Designing a minibinder against HVO_1016

Let's begin with a phenylalanine in a loop near the end of our target, which offers a binder both an aromatic ring to pack against and a backbone to pair with. The target is HVO_1016, a probable metalloprotease from Haloferax volcanii. Every structure and binding outcome here comes from computation, not experiment.

Here is the target sequence: MRLFRSREVVGIAADALDFALEASAETHPNEYMGLLRGEEARRVGVDRDGYVVTDVLIIPGTVSDPYSATVRNDLVPNDFHAVGSIHSHPNGVLRPSDADLDTFGSGRVHIIIGSPYGPDDWEAFDQSGEVRDLDVLDADLSDPESFFDFTQDDIDAELDR

And here is our starting minibinder, 63 residues long: PEREVEAVARLLRRGGEEAVFYIRFRDVERFHELLERQDLEVVFTLRPRRRVRATVRRRRRRR

Predicted structure:
Amino acid sequence: MRLFRSREVVGIAADALDFALEASAETHPNEYMGLLRGEEARRVGVDRDGYVVTDVLIIPGTVSDPYSATVRNDLVPNDFHAVGSIHSHPNGVLRPSDADLDTFGSGRVHIIIGSPYGPDDWEAFDQSGEVRDLDVLDADLSDPESFFDFTQDDIDAELDR
Amino acid sequence: PEREVEAVARLLRRGGEEAVFYIRFRDVERFHELLERQDLEVVFTLRPRRRVRATVRRRRRRR
């Protein structure tokens, strides 16, 4: 029986991982860095207990400085669903550096992606930098714009005034 | 991109809480700078084919 305080992260949505691999390749040779947002697995069509990484958030200011992995905490959103971090190594090494370990702190899952950014060029770690299991899962990543007050159509209409 | 951000700012001043739109991954830094100039908060989320969803709201008083 799972407790209401469980925060186990059991997997990552295949599409979210693919987006991160593509973003890392586009950022090369600069490091890409992001935050991992989790959602209850059953909310995204995965019949498991726990959380699935569903979204990768982009941290502005980290995509243009080669080999700088410093997280700018003032740019981190107030998102209580953040479960960990992700970043890329242009040199292809799928292990955390000492600096990476210092930043892993409170996250439950940390992903390192490496050049050449293929489907297998990633690895997951716990907060201590030890390799951990993270299943790649088929999750429903729908994007329900109906929950927002203003969408692209509203912006386009405003631009036409 | 400046016109787009100004439009978003006008819409949000009319009382809405959040606006959403899509940009290219390469435009993230420029939009962030422009949104910061308007005192707007933004969250950027990766989407398919290197698109990025920008979710924008008015910055709330912190204290």
């Amino acid at each position: 029986m799972r407790l209401f305080r469980s925060r186990e992260v059991v997997g990552i949505a295949a599409d979210a991982l693919d987006f991160a691999l593509e973003a890392s390749a586009e950022t090369h040779p600069n490091e890409y860095m992001g935050l991992l947002r989790g959602e209850e697995a059953r909310r995204v069509g995965v019949d498991r207990d726990g959380y699935v990484v569903t979204d990768v958030l982009i941290i502005p200011g980290t995509v243009s400085d080669p080999y700088s992995a410093t997280v700018r905490n003032d740019l981190v959103p107030n998102d209580f669903h953040a479960v960990g971090s992700i970043h890329s190594h242009p040199n292809g090494v799928l292990r955390p550096s000492d600096a990476d370990l210092d930043t892993f702190g409170s996250g439950r899952v940390h992903i390192i992606i490496g050049s050449p950014y293929g489907p297998d060029d990633w690895e997951a770690f716990d907060q201590s930098g030890e390799v951990r299991d993270l299943d790649v899962l088929d999750a429903d990543l729908s994007d329900p714009e109906s929950f927002f007050d203003f969408t692209q159509d509203d912006i386009d209409a405003e631009l036409d005034r | 991109p400046e016109r787009e951000v100004e439009a978003v700012a006008r819409l949000l001043r009319r009382g809405g809480e959040e606006a959403v739109f899509y940009i290219r991954f390469r435009d993230v830094e420029r939009f962030h700078e422009l949104l910061e100039r308007q005192d707007l908060e933004v969250v950027f989320t990766l989407r398919p084919r290197r698109r990025v969803r920008a979710t924008v709201r008015r910055r709330r008083r912190r204290r």

That phenylalanine is target Phe150. The binder's first strand pairs with it, while its first helix lies against target Ile155 and Glu158. Its second strand pairs with target Val56 and Ile58, and its second helix reaches from target Ala23 to Pro60. Each round mutates the current lead, the best binder so far.

We open with p.Tyr22Asp/p.Phe25Pro/p.His32Gln/p.Thr55Val. On the binder's strands, Tyr22 hydrogen-bonds to target Asp143 and Glu145, and Thr55 touches Phe148. On its second helix, Phe25 meets target Ala23, Glu26, Tyr32 and Ile58, and His32 meets Pro60. Benchmarked against the start, the variant ranks lower for predicted binding. No reliable pose emerges; proline may disturb the helix, but that is only one suspect.

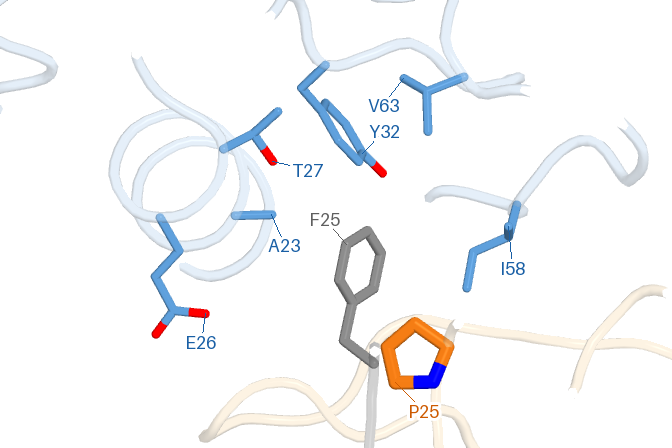
Here is p.Phe25Pro, old side chain gray and new orange, with target residues including Ala23, Tyr32 and Ile58 in blue. These views use one predicted model apiece and draw its polar contacts as dashes; a bond that most other predictions lack is treated as absent in the text.

Round two is p.Ala7Lys/p.Arg47Ile. First-helix Ala7 touches target Glu158 and Leu159, and second-strand Arg47 forms salt bridges with target Asp55 and Asp143. The variant is expected to keep about the same affinity, so the start remains our lead. Lys7 adds a hydrogen bond to the backbone of target Glu158, perhaps offsetting the lost bridges.

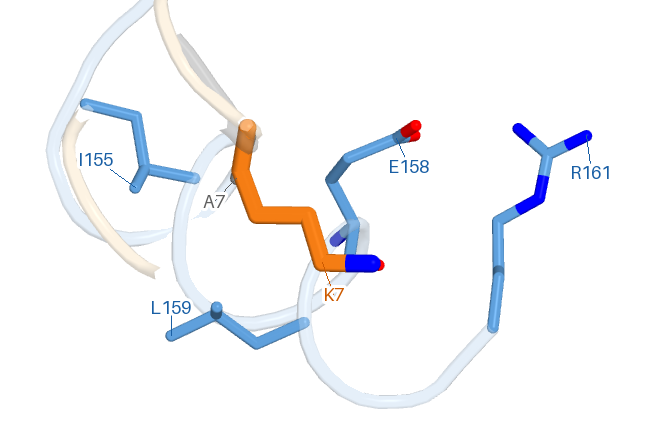
We see p.Ala7Lys beside target Glu158 and Leu159.

Next comes p.Gly16Tyr/p.Glu18Tyr/p.Arg53Asn. Loop residue Gly16 grazes target Asp149 and Phe150, first-strand Glu18 pairs with their backbone, and third-strand Arg53 bridges to target Asp143. All told, the variant is predicted to bind far more weakly. It cannot be placed confidently; possibly two bulky rings crowd the strand pairing.

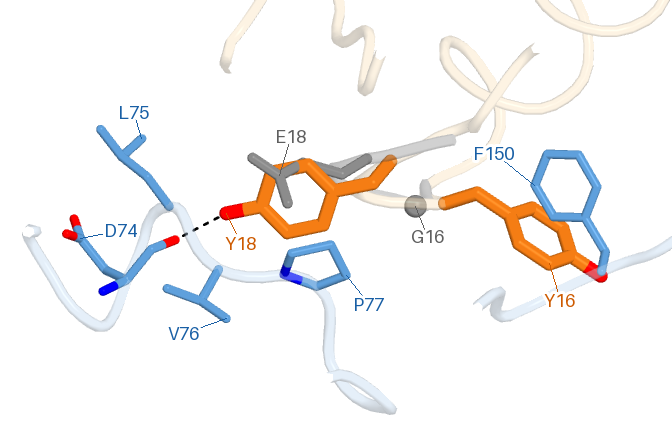
With the old binder laid onto the new pose, p.Glu18Tyr/p.Gly16Tyr appears with target Leu75, Pro77 and Phe150.

Round four, p.Glu18Val/p.His32Lys, changes binder residues resting on target Phe148 and Pro60, respectively. Against the current lead, it ranks lower for computed binding. Without a dependable pose, contacts cannot tell us why.

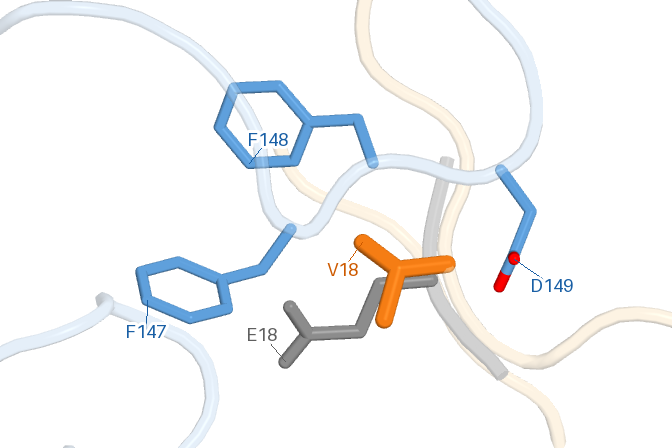
This is p.Glu18Val near target Phe147, Phe148 and Asp149.

With p.His32Val/p.Arg47Tyr, we again replace the histidine on target Pro60 and the arginine bridging target Asp55 and Asp143. This variant will probably lose affinity, according to the prediction. Val32 keeps target Pro60 and adds Arg72 and Leu75, while Tyr47 hydrogen-bonds to target Asp143. Binder Phe25 loses much of its packing, which may be the cost.

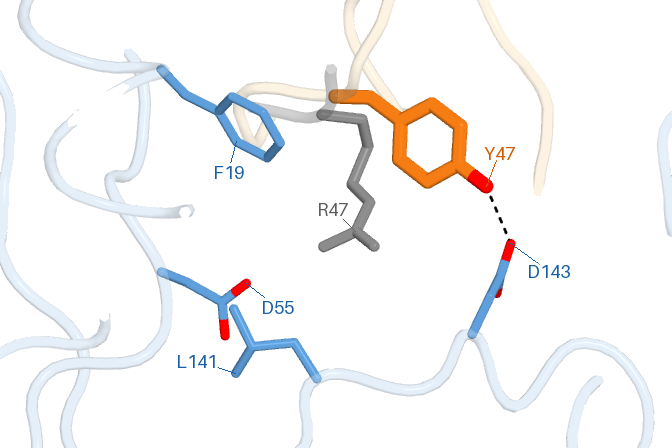
Here p.Arg47Tyr sits among target Phe19, Asp55, Leu141 and Asp143.

Round six is p.Glu18Asp/p.Thr45Ile. Binder Glu18 lies on target Phe148, and second-strand Thr45 on target Asp55. Overall, the modelled variant binds more strongly and becomes the current lead. Asp18 preserves the strand pairing despite the like charge of target Asp149, and Ile45 reaches target Leu57. That hydrophobic contact plausibly helps, though neither mutation is tested alone.

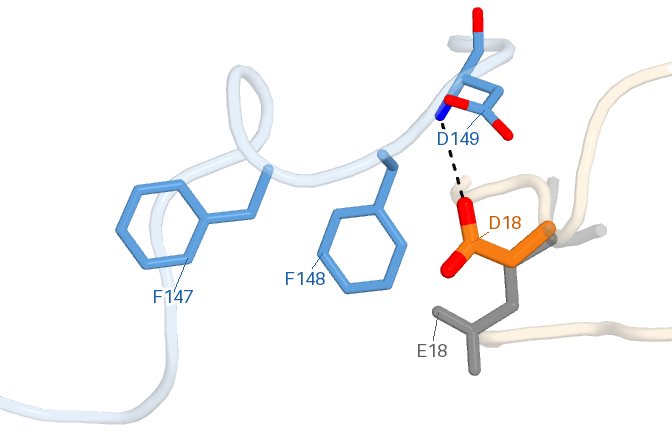
We see p.Glu18Asp alongside target Phe148 and Asp149.

Now take p.Phe21Ile/p.Glu29Asp/p.Arg49Gly. First-strand Phe21 touches target Ile155, second-helix Glu29 contacts target Pro60, Gly61 and Val63, and the backbone of loop residue Arg49 bonds to target Glu22. Compared with the current lead, the variant ranks far higher for predicted binding, and all three mutations go forward. Ile21 holds target Ile155, Asp29 keeps the hydrogen bond to target Gly61, and Gly49 makes little contact. Smaller residues may let the binder settle differently, since its Phe25 now reaches target Thr27 and its Val28 reaches Pro60.

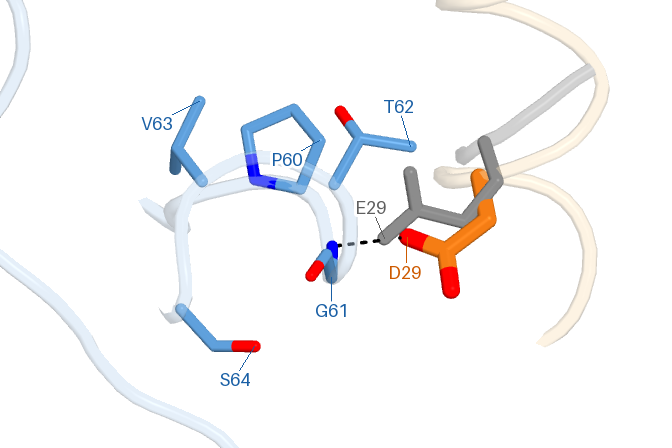
This is p.Glu29Asp beside target Pro60, Gly61 and Val63.

Round eight brings p.Ile21Phe/p.Arg50Gly/p.Thr55Val. Binder Ile21 touches target Ile155, loop residue Arg50 bridges to target Glu26, and Thr55 touches target Phe148. The variant is expected to lose affinity. The bridge goes, Phe21 adds target Gln152, and binder Phe25 slips off target Ala23 and Thr27, suggesting that bulk at position 21 alters the fit further away.

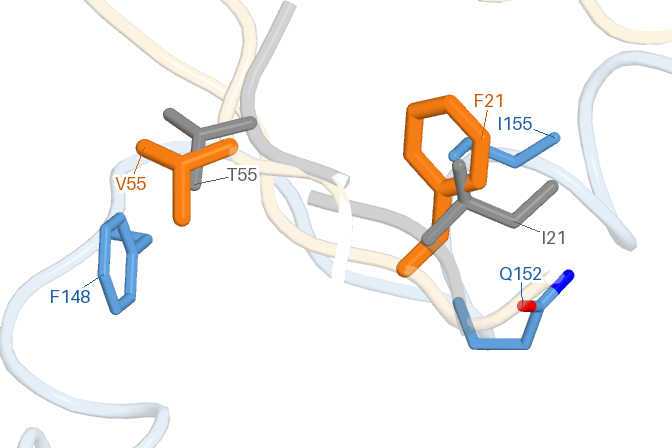
Here p.Ile21Phe/p.Thr55Val appears with target Phe148, Gln152 and Ile155.

Then we have p.Arg10Trp/p.Tyr22Arg/p.Leu46Trp/p.Arg50Asn. The two original arginines bridge to target Glu158 and Glu26, and Tyr22's backbone bonds to target Gln152. Second-strand Leu46 nestles among target Phe19, Ala20, Ala23, Val56 and Ile58. All told, computed binding is far weaker. The pose shifts, both bridges vanish, and Trp46 leaves the pocket and its backbone pairing, probably because it is too large.

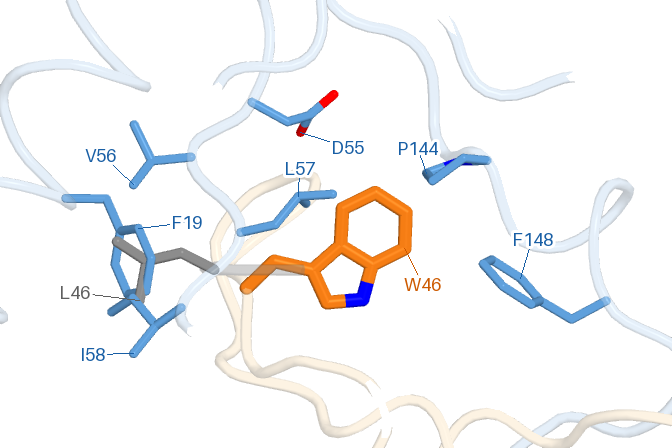
We see p.Leu46Trp with target Phe19, Val56, Leu57 and Phe148.

Round ten is p.Ile45Thr/p.Gly49Arg/p.Arg50Gly/p.Arg59Ala. Binder Ile45 covers target Asp55, Leu57 and Phe80. In the binder's loops, Gly49 brushes target Glu22, Arg50 bridges to Glu26, and Arg59 brushes Asp74. Set against the current lead, the variant ranks far lower for predicted binding. Thr45 loses target Phe80, and the bridge disappears. Undoing mutations from both earlier gains is a likely cause.

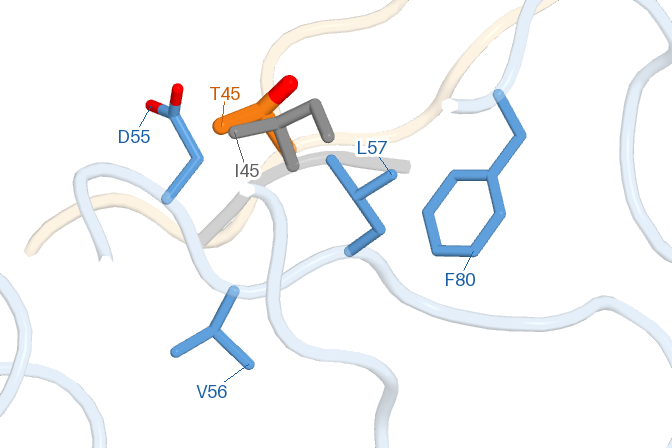
This is p.Ile45Thr against target Asp55, Leu57 and Phe80.

Consider p.Glu17Arg/p.Val43Glu/p.Arg50Gly. Loop residue Glu17 bonds through its backbone to target Asp149, second-strand Val43 touches target Leu57, Leu75 and Pro77, and Arg50 pairs with target Glu26. The variant is predicted to roughly match the current lead's affinity and is not adopted. New salt bridges, from Arg17 to target Asp149 and Glu43 to target Arg37, may balance the one lost.

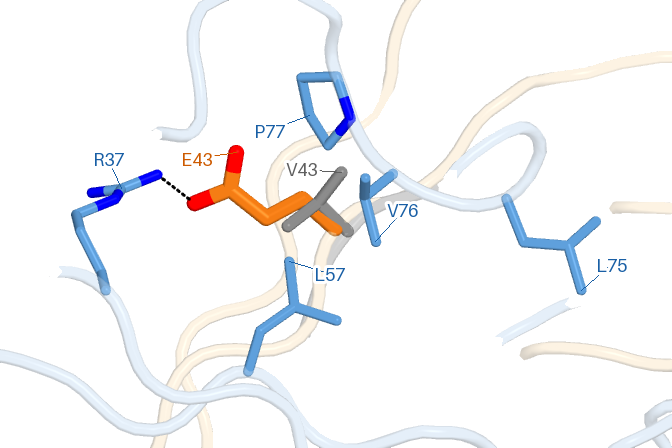
Here p.Val43Glu lies among target Arg37, Leu57 and Pro77.

Round twelve, p.Asp18Gln/p.Ile21Phe, changes first-strand residues lying on target Phe148 and Ile155. Taken together, the mutations weaken modelled binding. Gln18 retains the backbone pairing, but binder Phe25 again loses target Ala23 and Thr27. That echo of round eight casts suspicion on Phe21.

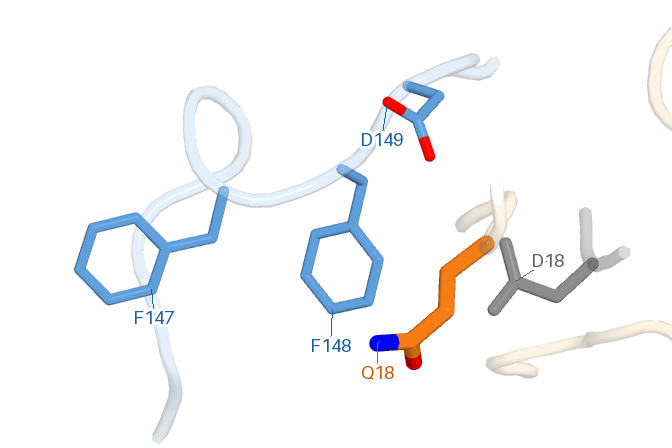
We see p.Asp18Gln next to target Phe148 and Asp149.

Next is p.Ile21Leu/p.Ile45Thr/p.Pro48Glu/p.Gly49Arg. Binder Ile21 meets target Ile155, Ile45 meets target Asp55, Leu57 and Phe80, Pro48 rests on target Phe19, and Gly49 skims target Glu22. Benchmarked against the current lead, the variant ranks lower for computed binding. Arg49 gains a salt bridge with target Glu22, but reduced packing against target Phe19 and Phe80 seems to outweigh it.

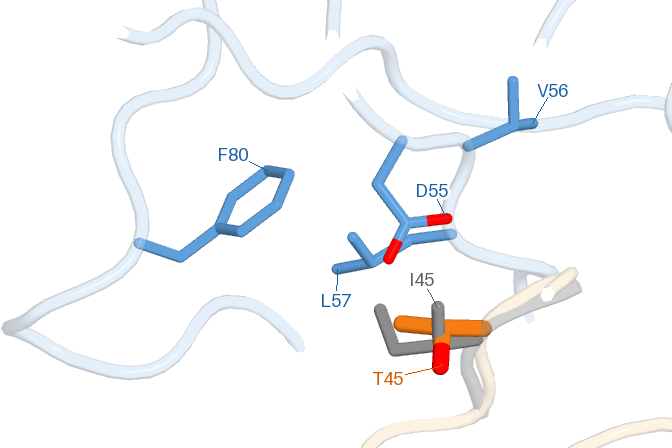
This view shows p.Ile45Thr with target Asp55, Leu57 and Phe80.

Round fourteen is p.Pro48Met/p.Arg53Asn. Pro48 ends the binder's second strand against target Phe19, and Arg53 bridges to target Asp143 and Glu145. A large loss of affinity is predicted. Met48 moves over to target Leu141, Ser142 and Asp143, and Asn53 finds no lasting partner. Both variants carrying Asn53 fare badly, so the positive charge may matter, though it is never removed alone.

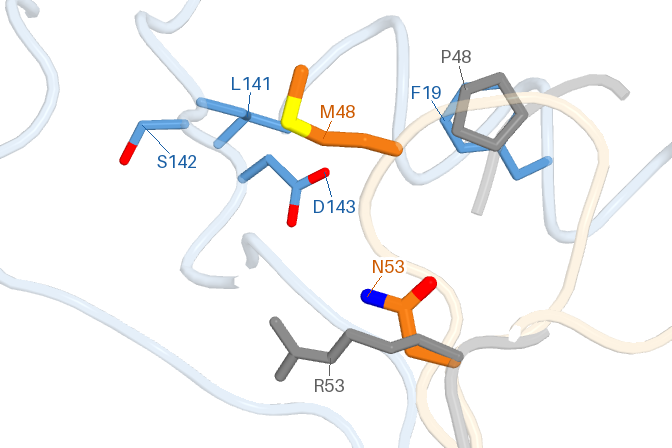
With the old binder overlaid on the new pose, p.Pro48Met/p.Arg53Asn appears near target Phe19, Leu141 and Asp143.

We turn to p.Ala7Val/p.Leu11Ile/p.Arg14Gln/p.Asp18Arg. Binder Ala7, Leu11 and Arg14 all contact target Glu158, with Leu11 also covering target Phe150 and Ile155, while Asp18 pairs with the target's loop. Altogether, the variant is computed to bind far more weakly. Its pose is uncertain, but beta-branched valine and isoleucine may suit this closely packed helix poorly.

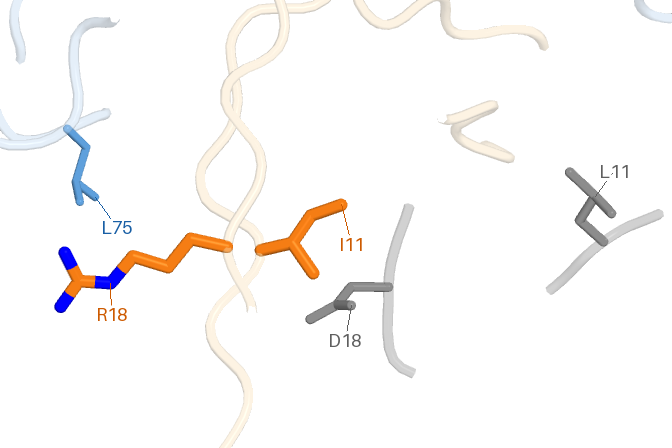
Here p.Asp18Arg/p.Leu11Ile is drawn with target Leu75, the old binder laid onto the new pose.

Round sixteen is p.Glu17Arg/p.Phe25Ile/p.Val43Glu/p.Arg50Gly. Binder Phe25 lies against target Ala23, Thr27, Tyr32 and Ile58, and the other three contact target Asp149, the Pro77 patch and Glu26, as before. Against the current lead, the variant ranks higher for predicted binding, and we carry all four forward. Ile25 keeps the ring's partners and adds target Glu26. Round eleven made the other three mutations without a gain, so in this background the credit goes to Ile25, which probably fits the hollow more snugly.

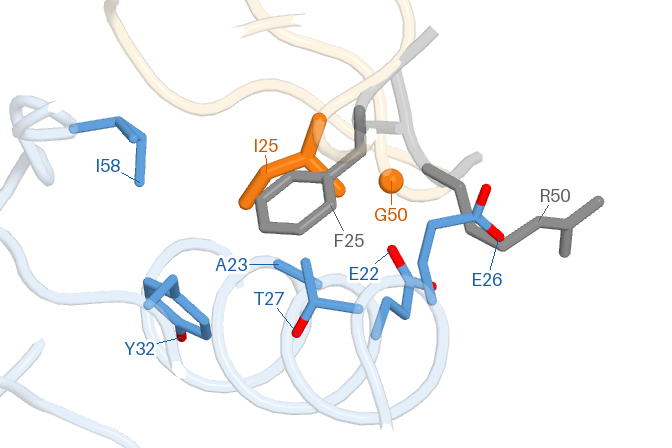
We see p.Phe25Ile/p.Arg50Gly among target Ala23, Glu26, Tyr32 and Ile58.

Now comes p.Arg17Pro/p.Val20Leu/p.Asp29Arg. Binder Arg17 bonds through its backbone to target Asp149, Val20 touches target Phe148 and pairs with Phe150 and Gln152, and Asp29 bonds to target Gly61. The variant is expected to lose a great deal of affinity. No trustworthy pose remains; proline lacks a backbone amide hydrogen and may disrupt the approach to the first strand.

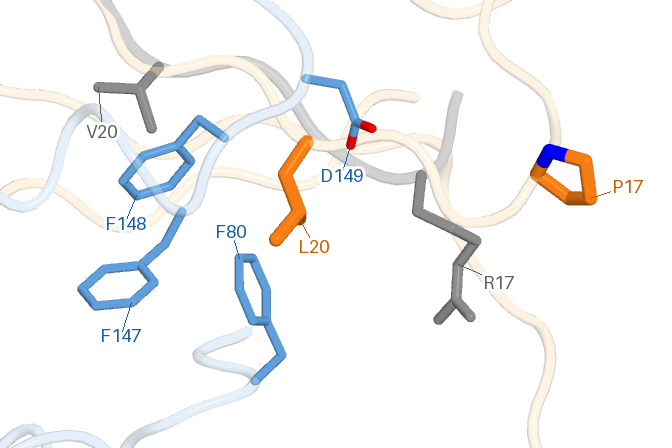
With the old binder placed on the new pose, p.Val20Leu/p.Arg17Pro appears beside target Phe80, Phe148 and Asp149.

Round eighteen, p.Arg24Tyr/p.Arg59Lys, replaces a first-strand arginine bridging to target Glu26 and a loop arginine bridging to target Asp74. All told, the modelled variant binds more weakly. Both bridges disappear, and uncharged Tyr24 only grazes the glutamate, so lost charge pairing is the likely reason.

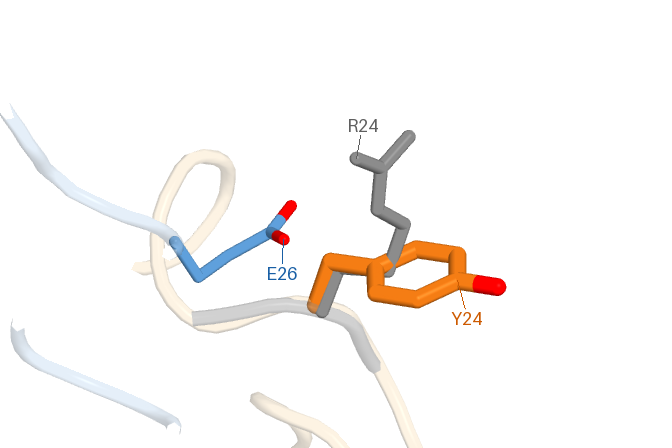
This is p.Arg24Tyr beside target Glu26.

In p.Gly50Ala/p.Thr55Ile/p.Arg59Ala, the glycine lightly touches the target helix around Glu26, the threonine rests on target Phe148, and the arginine bridges to target Asp74. Benchmarked against the current lead, the variant ranks about equally for predicted binding and is not kept. Ala50 packs against target Glu26, and Ile55 stays on Phe148. The bridge from binder Arg59 seems dispensable, which points toward Arg24 in the previous round.

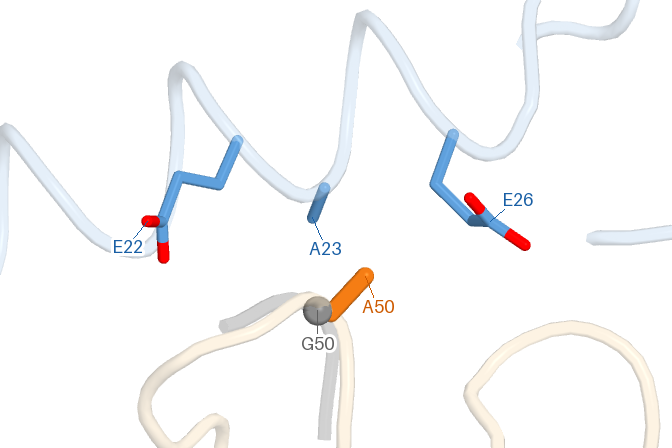
Here p.Gly50Ala faces target Glu22, Ala23 and Glu26.

Our best design, then, comes from round sixteen. It carries p.Glu17Arg/p.Glu18Asp/p.Phe21Ile/p.Phe25Ile/p.Glu29Asp/p.Val43Glu/p.Thr45Ile/p.Arg49Gly/p.Arg50Gly, has a confidently modelled interface, and ranks far above the start for predicted binding.

Its sequence is: PEREVEAVARLLRRGGRDAVIYIRIRDVDRFHELLERQDLEVEFILRPGGRVRATVRRRRRRR

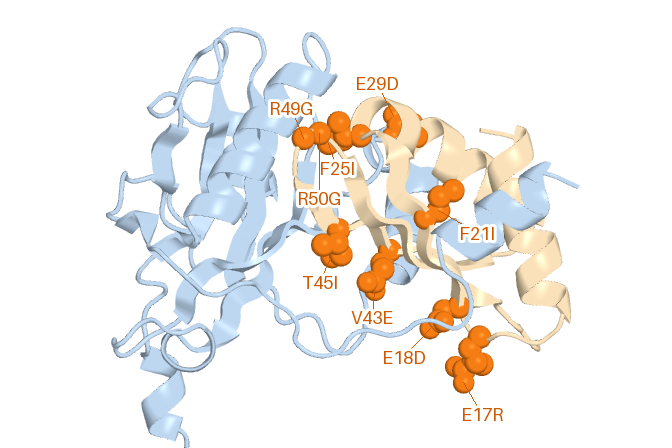
The whole complex shows the target in pale blue and the binder in pale orange, with side chains changed from the start as orange spheres.

So what does this target want? The predictions favor a binder that pairs backbone to backbone in two places: positions 18 and 20 along target Phe150 and Gln152, and positions 44 and 46 along target Ile58 and Val56. Around these they favor medium-sized hydrophobic side chains. The clearest case is isoleucine at binder position 25, against target Tyr32 and Ile58. With less direct support, they favor isoleucine at 21 and 45, against target Ile155 and Leu57, and keeping binder Leu11, Leu46 and Pro48.

At the polar edges, the favored designs have short aspartates at binder positions 18 and 29, glycine at 49, and arginines at 24 and 53, although extra salt bridges do not reliably improve predicted binding. What to avoid is inferred from combined mutations: large rings at binder positions 21 and 46, proline at 17 or 25, and changes that crowd the first strand where it meets target Phe150.